A nanobody against a phage tail tape measure protein

The target was a bacterial phage tail tape measure protein, possibly just one domain of it. Its site was mostly helical, with nonpolar side chains alongside lysines and glutamates.

The target sequence: MKFSHITGSDGVQAVQLITRAMGDAGIEADEYQSVLDMVAKAAQASGISVDTLADSITKYGAPMRAMGFEMKESIALFSQWEKSGVNTEIAFNGLKKAISNWGKAGKDPREEFKKTLAEIER

The starting nanobody: QVQLQESGGGLVQPGGSLRLSCAASGDISRILLMGWYRQSPGKQRELVATIIIDGVTAHVYSVKGRFTISRENAKNAWYLQMNSLKPEDTGVYYCHAILLSGRQSWGQGTQVTVSS

Predicted complex (target, then binder):
Amino acid sequence: MKFSHITGSDGVQAVQLITRAMGDAGIEADEYQSVLDMVAKAAQASGISVDTLADSITKYGAPMRAMGFEMKESIALFSQWEKSGVNTEIAFNGLKKAISNWGKAGKDPREEFKKTLAEIER
Amino acid sequence: QVQLQESGGGLVQPGGSLRLSCAASGDISRILLMGWYRQSPGKQRELVATIIIDGVTAHVYSVKGRFTISRENAKNAWYLQMNSLKPEDTGVYYCHAILLSGRQSWGQGTQVTVSS
């Protein structure tokens, strides 16, 4: 199933934007189809446009990877933040602050992040 | 899961002050932001003030300088200090949280009445 068929008339622009975002995030070319499939699925499930998710990947994908988050986890968070109406920059900076606070409290940030992901899937 | 409960509402004369409290229970470490909303009779619920996990606050123009949102980490509590109250501040005030997951939580509301 073609990516552009799922996303409508703007599919070409969205593929170009996501491809650039994947390069900026350091994703290898052999993973591109998997990431495109993740974005299409997230957009269909959330109602958030592919362009909006691609913009978030472009801006925050590399920083999310540097903090240890997989692309699938990042896309899920971006989708939920957009659905909730929260500005993605504010949400991203809030996540960074939460990770810092967990570390200071002696908590394992990976365990705390798993709890956040579980809330999304419920 | 986060549950919110407001308190501190009441009847006050114009020019008076009230302090609203929001007690949070559950895992508050995942709260991205807290907000106070209000709903006047016949109007839609509107944002009054917000405070982000990093401590940054914002207030709507109509309450700026009169209302202050704050957080007390040791008590898992948030406050809205309301000074110089006006009749147009009358309404039901709601505590609101957005979690890092994007999920939202609302309190049940507390009535504030400013008599003219």
């Amino acid at each position: 199933m073609k990516f552009s068929h799922i996303t409508g008339s703007d599919g070409v622009q969205a593929v170009q934007l996501i491809t650039r975002a994947m390069g900026d995030a350091g994703i290898e070319a052999d993973e591109y189809q998997s990431v495109l499939d993740m974005v299409a699925k997230a957009a269909q499930a959330s109602g958030i446009s592919v362009d909006t998710l691609a913009d978030s990947i472009t801006k925050y994908g590399a920083p999310m990877r540097a903090m240890g988050f997989e692309m699938k986890e990042s896309i899920a968070l971006f989708s939920q933040w957009e659905k909730s109406g929260v500005n993605t920059e504010i949400a991203f900076n809030g996540l960074k602050k939460a990770i810092s606070n967990w570390g200071k409290a002696g908590k394992d940030p990976r365990e705390e992040f798993k709890k956040t992901l579980a809330e999304i899937e419920r | 899961q986060v549950q919110l409960q407001e308190s501190g509402g009441g009847l006050v004369q114009p020019g008076g002050s009230l302090r609203l409290s929001c007690a949070a229970s559950g895992d508050i470490s995942r709260i991205l932001l807290m907000g106070w909303y209000r709903q006047s009779p016949g109007k839609q619920r509107e944002l009054v003030a917000t405070i982000i996990i990093d401590g940054v606050t914002a207030h709507v123009y109509s309450v700026k300088g009169r209302f202050t949102i704050s957080r007390e980490n040791a008590k898992n509590a948030w406050y809205l200090q309301m000074n110089s109250l006006k009749p147009e501040d009358t309404g039901v005030y709601y505590c609101h949280a957005i979690l890092l997951s994007g999920r939202q939580s609302w309190g049940q509301g507390t009535q504030v009445t400013v008599s003219s």

Numbering runs sequentially along each chain, not by an antibody scheme. All structures and binding effects were computed, not measured, and may be mistaken. Each mutant was built on the best design so far, the incumbent, and compared with it.

My read on L99K+L100Y: a large predicted loss in affinity. In the binder's CDR3, Leu99 had only grazed the target's Glu119, while Leu100 lay against Leu95, Ala98 and Trp102 and made a backbone hydrogen bond to Trp81. The mutant could not be placed reliably. Tyrosine may have crowded that nonpolar patch, though the lysine could share the blame.

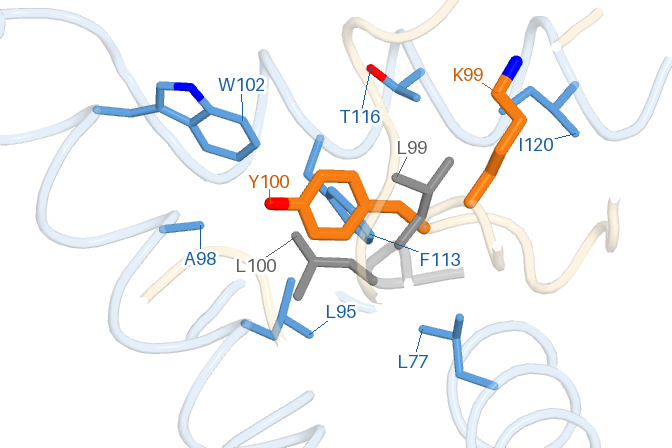
L99K+L100Y near the target's Leu95, Ala98 and Trp102, with old side chains gray, new ones orange and target residues blue. Each close-up shows one of several predicted models, with close polar atoms joined by dashes; the description keeps to bonds found in a majority of the models.

With S29R, the binder's affinity was predicted to fall. Ser29, in CDR1, had hydrogen-bonded to the target's Trp102, and the arginine version had no dependable pose. A long positive side chain plausibly sat badly near the target's Lys107.

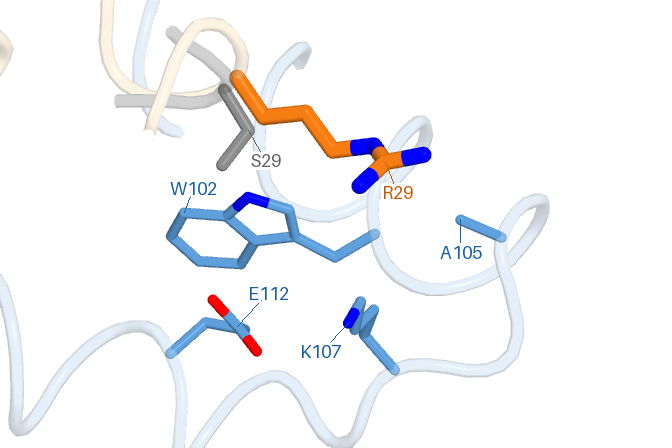
S29R beside the target's Trp102, Lys107 and Glu112.

Predicted affinity after L32I+S101K: sharply reduced. Leu32, in CDR1, had rested on the target's Val86, Ala91 and Gly94, and Ser101, in CDR3, had hydrogen-bonded to Glu119. Lysine might seem a natural partner for that glutamate, but no convincing complex emerged. Its length or isoleucine's branching could have been responsible.

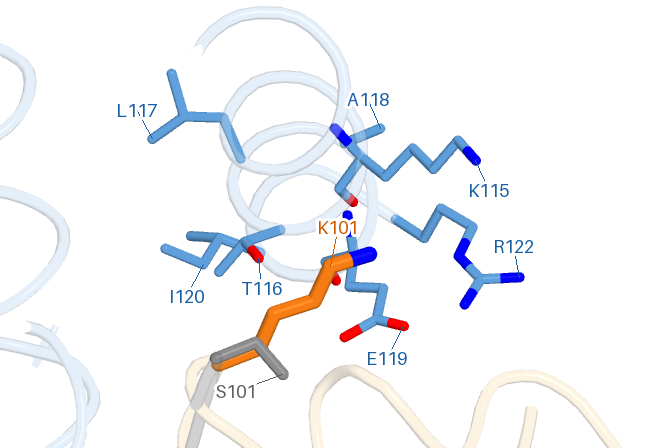
S101K laid onto the earlier pose, near the target's Thr116 and Glu119.

For D54E+S101I, I read a steep drop in computed affinity. Asp54, in CDR2, had leaned on the target's Lys97, and glutamate kept its charge with a longer reach. Isoleucine removed the hydroxyl that Ser101 offered Glu119, perhaps the costlier change, but the pose was too uncertain to tell.

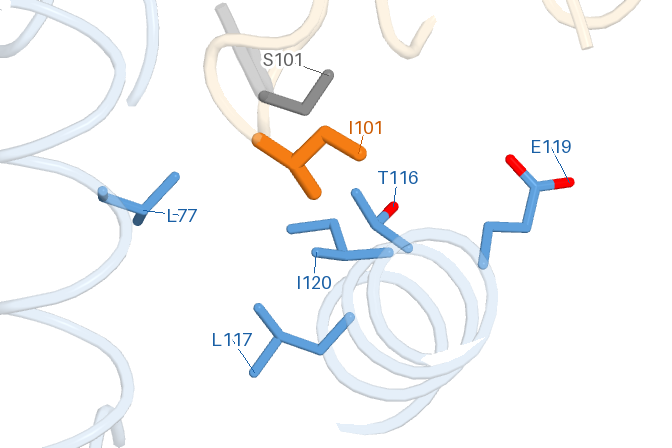
S101I near the target's Thr116, Glu119 and Ile120.

Carrying I53L+G102K, the binder was expected to lose much of its affinity. Ile53, in CDR2, had covered the target's Gly94, Lys97 and Ala98, while the binder's Gly102, in CDR3, skimmed Gln80, Trp81 and Ser84. No clear binding mode remained. Glycine may have left no room for a side chain, although leucine's different shape could also have mattered.

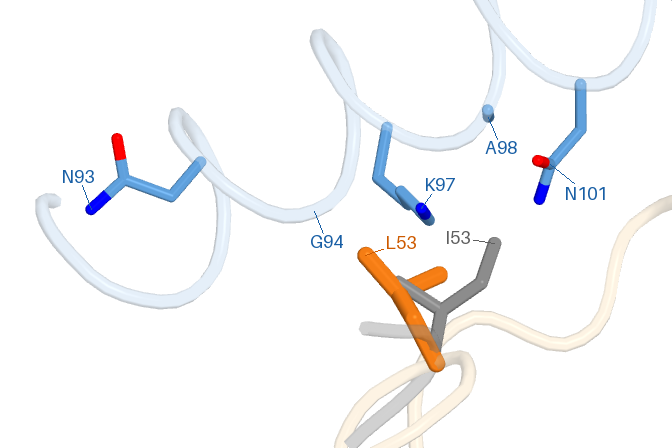
I53L overlaid on the earlier pose, by the target's Gly94, Lys97 and Ala98.

Modelled affinity after S29P+R103E: far lower. Proline could not replace Ser29's hydrogen bond to the target's Trp102. Arg103, in CDR3, had lain along the target's Glu119 and Arg122, bonding to their backbones. The mutant's placement was unresolved, but an acid there might have been repelled by Glu119.

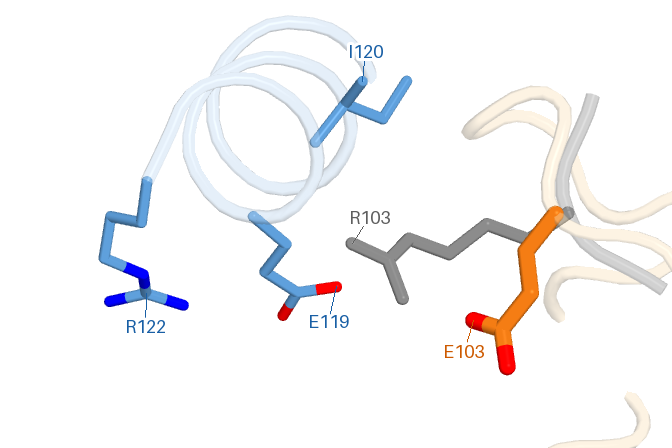
R103E beside the target's Glu119, Ile120 and Arg122.

My read on D54Y+L100E: a predicted loss in affinity. Tyrosine removed the binder's negative charge beside the target's Lys97, and glutamate put one where Leu100 had met Leu95 and Trp102. Burying a charge is usually expensive, though without a trustworthy pose that stayed an inference.

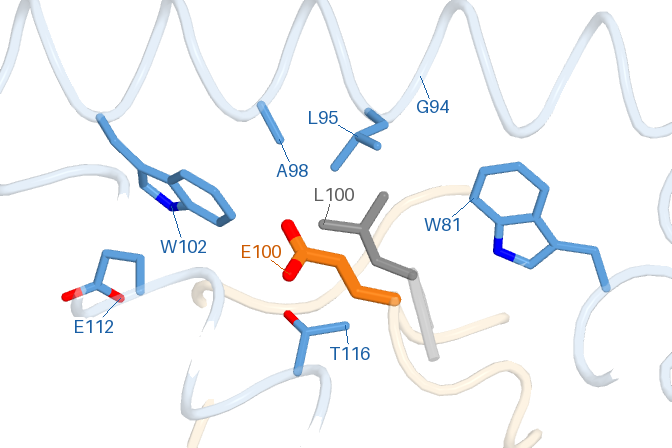
L100E set onto the earlier pose, among the target's Leu95, Ala98 and Trp102.

Given G102K+R103S, affinity was predicted to fall a long way. Lysine again added bulk near the target's Gln80 and Trp81, and serine was probably too short to reproduce Arg103's contacts with Glu119 and Arg122. The mutant found no settled position.

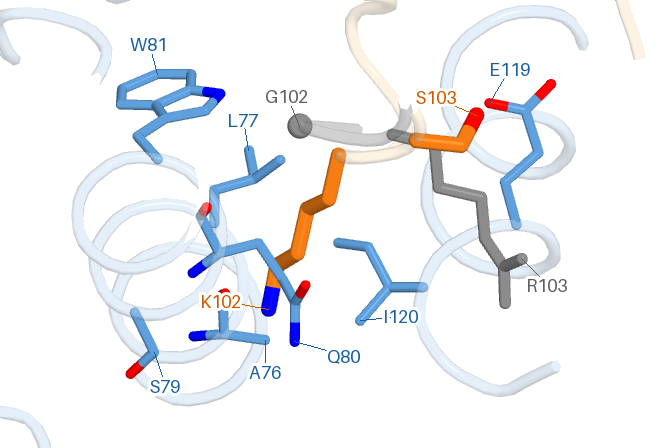
G102K+R103S laid onto the earlier pose, near the target's Gln80, Trp81 and Glu119.

Computed affinity after I53L+L100V: greatly reduced. Both edits kept nonpolar side chains, yet the complex became uncertain. Valine may have fallen short of the target's Leu95 and Trp102, or leucine may have fitted Gly94 and Ala98 less well than Ile53 had.

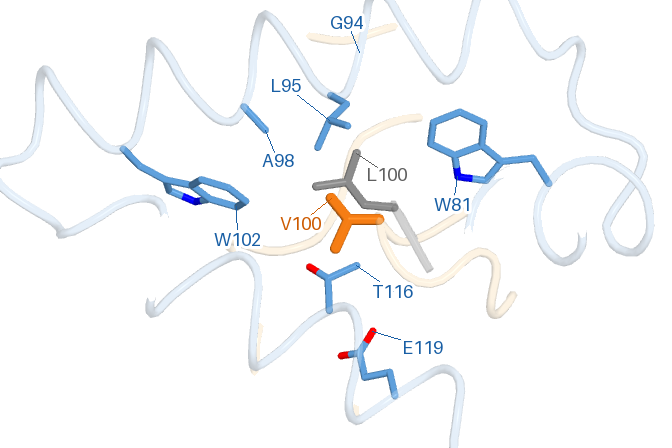
L100V overlaid on the earlier pose, facing the target's Leu95, Ala98 and Trp102.

I read L32Y as a predicted gain in affinity. Tyrosine kept leucine's contacts with the target's Ala91 and Gly94, and traded Val86 for Ile90. A flat ring plausibly suited the helix surface left open by those small residues. Meanwhile the binder's Ile52 eased off Ile90, and its Asp27 no longer sat close to the like-charged Glu112. This mutant became the incumbent.

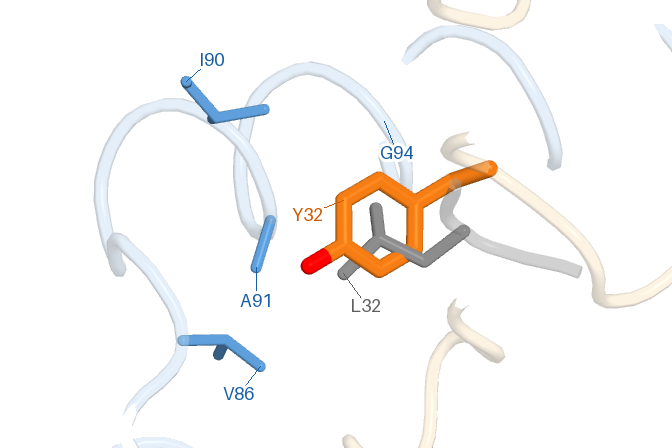
L32Y with the target's Val86, Ile90, Ala91 and Gly94.

With Y32I+L99S, the binder's affinity was expected to drop heavily. Isoleucine removed the ring that lay on the target's Ile90, Ala91 and Gly94, and no credible pose remained. Leu99 had hardly met Glu119, so I suspected the lost ring, though Leu99 might have supported its own loop.

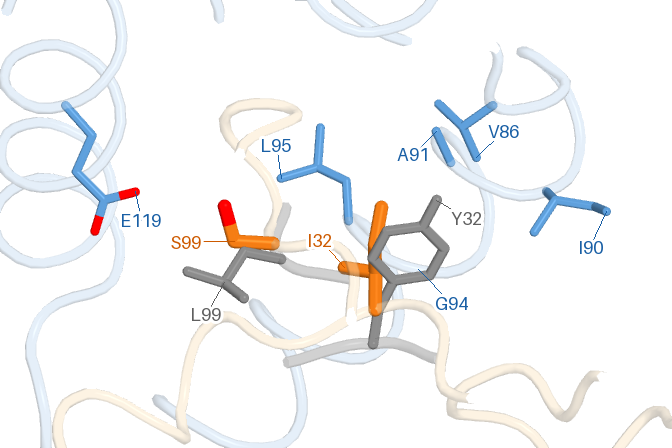
Y32I+L99S near the target's Ile90, Ala91, Gly94 and Glu119.

Predicted affinity after S101Y+G102V: much weaker. In the incumbent, Ser101 hydrogen-bonded to the target's Glu119, and the backbone of Gly102 now bonded to Ser84. Enlarging both small residues left the binding mode undefined, perhaps because CDR3 could no longer approach as closely.

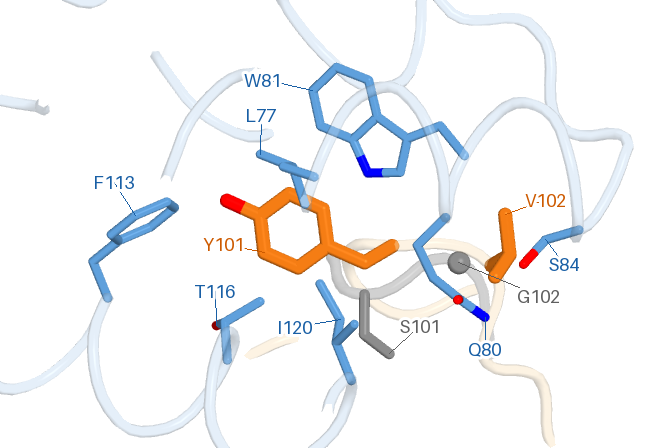
S101Y+G102V placed on the earlier pose, near the target's Gln80, Trp81 and Ser84.

My read on R30H+I52T: a gain in modelled affinity. Arg30, in CDR1, had formed a salt bridge with the target's Glu112, but also sat near the positive Lys115. Histidine hydrogen-bonded to Glu112 and Thr116 and still nestled against Trp102 and Lys115, presumably with less repulsion. Thr52, in CDR2, merely brushed Ile90, as isoleucine had. The contacts pointed to histidine, but neither edit was tested alone, and both were carried forward.

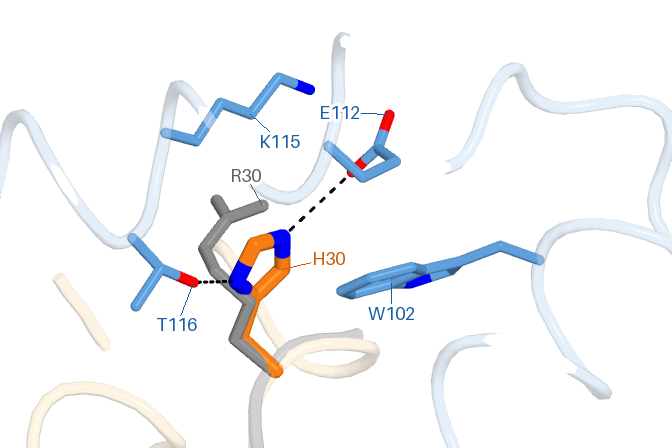
R30H among the target's Trp102, Glu112, Lys115 and Thr116.

Bearing Y32W+L100N, the binder was predicted to suffer a large fall in affinity. Tryptophan may have been too broad for Tyr32's place on the target's Ile90, Ala91 and Gly94, while asparagine offered a polar amide to Leu95 and Trp102. No firm pose was available to separate the two.

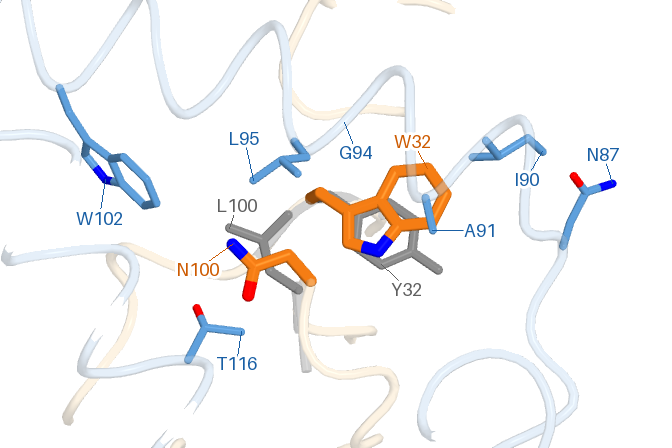
Y32W+L100N laid onto the earlier pose, by the target's Ile90, Ala91, Leu95 and Trp102.

Modelled affinity after S29D+R103K: improved. Where Ser29 had hydrogen-bonded to the target's Trp102, Asp29 bonded through its backbone, pressed against that residue and added a salt bridge to Lys107. Lys103 kept arginine's packing on Glu119 and its bond to that backbone, but lost a salt bridge that arginine had by then formed with it. The new charge pair seemed the likelier benefit, though it was not isolated. Both edits joined the incumbent.

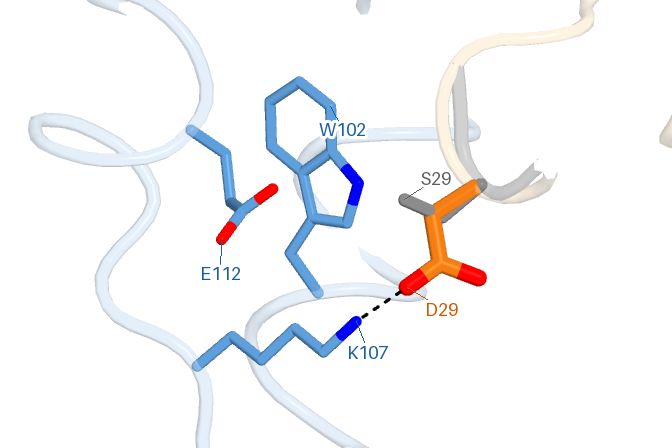
S29D beside the target's Trp102, Lys107 and Glu112.

For L100S+G102W, my read was a major loss in predicted affinity. Serine withdrew most of Leu100's nonpolar surface from the target's Leu95 and Trp102, and tryptophan added great bulk where the binder's Gly102 bonded to Ser84. Either could explain why the mutant had no believable pose.

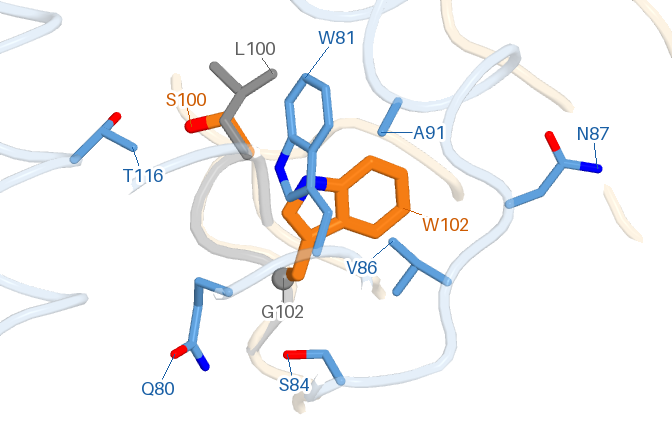
L100S+G102W overlaid on the earlier pose, near the target's Gln80, Trp81 and Ser84.

With D29M+M34V, affinity was expected to fall steeply. Methionine could not keep Asp29's salt bridge to the target's Lys107. The binder's Met34 had no lasting contact with the target, but changing it might have disturbed the support for CDR1. The complex could not be modelled with confidence, and the incumbent stayed.

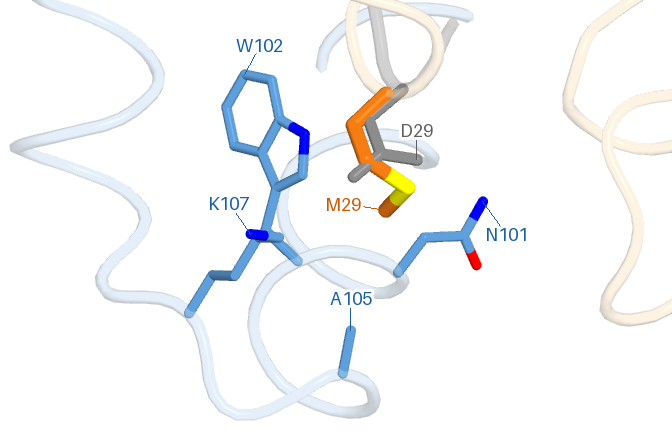
D29M near the target's Asn101, Trp102 and Lys107.

The best design overall carried S29D+R30H+L32Y+I52T+R103K. It was predicted to bind far better than the start, with moderate confidence in its interface.

Its sequence: QVQLQESGGGLVQPGGSLRLSCAASGDIDHIYLMGWYRQSPGKQRELVATITIDGVTAHVYSVKGRFTISRENAKNAWYLQMNSLKPEDTGVYYCHAILLSGKQSWGQGTQVTVSS

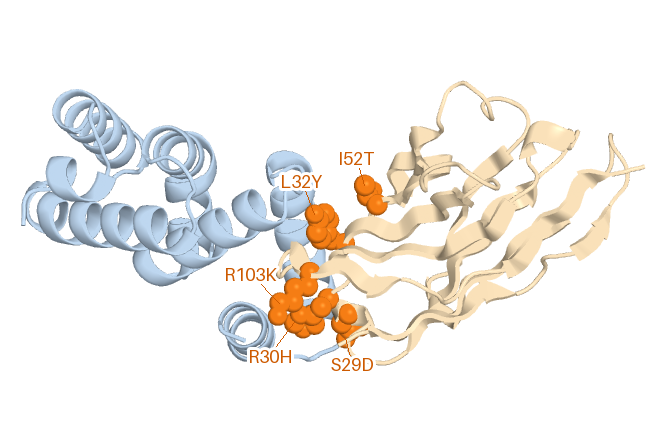
The final complex, with the target pale blue, the binder pale orange and side chains that differ from the start as orange spheres.

So what did this target want? In CDR1, the predictions favored a short acid at 29 beside the target's Trp102 and Lys107, histidine at 30 to bond with Glu112 and Thr116, and tyrosine at 32 across Ile90, Ala91 and Gly94. Only the tyrosine's benefit was shown on its own. In CDR2, they favored keeping Ile53 and Asp54 against the helix bearing Lys97.

In CDR3, they favored leucine at 100 on the target's Leu95 and Trp102, small serine and glycine at 101 and 102, and a long basic side chain at 103 along Glu119. The binder's Ile98 also touched Val86, but was never varied. The predictions argued against arginine at 29, any of the replacements tried for Leu100, and added bulk at 101 or 102. Those CDR3 warnings all came from paired edits, so they rested on a repeated pattern more than on any single mutant.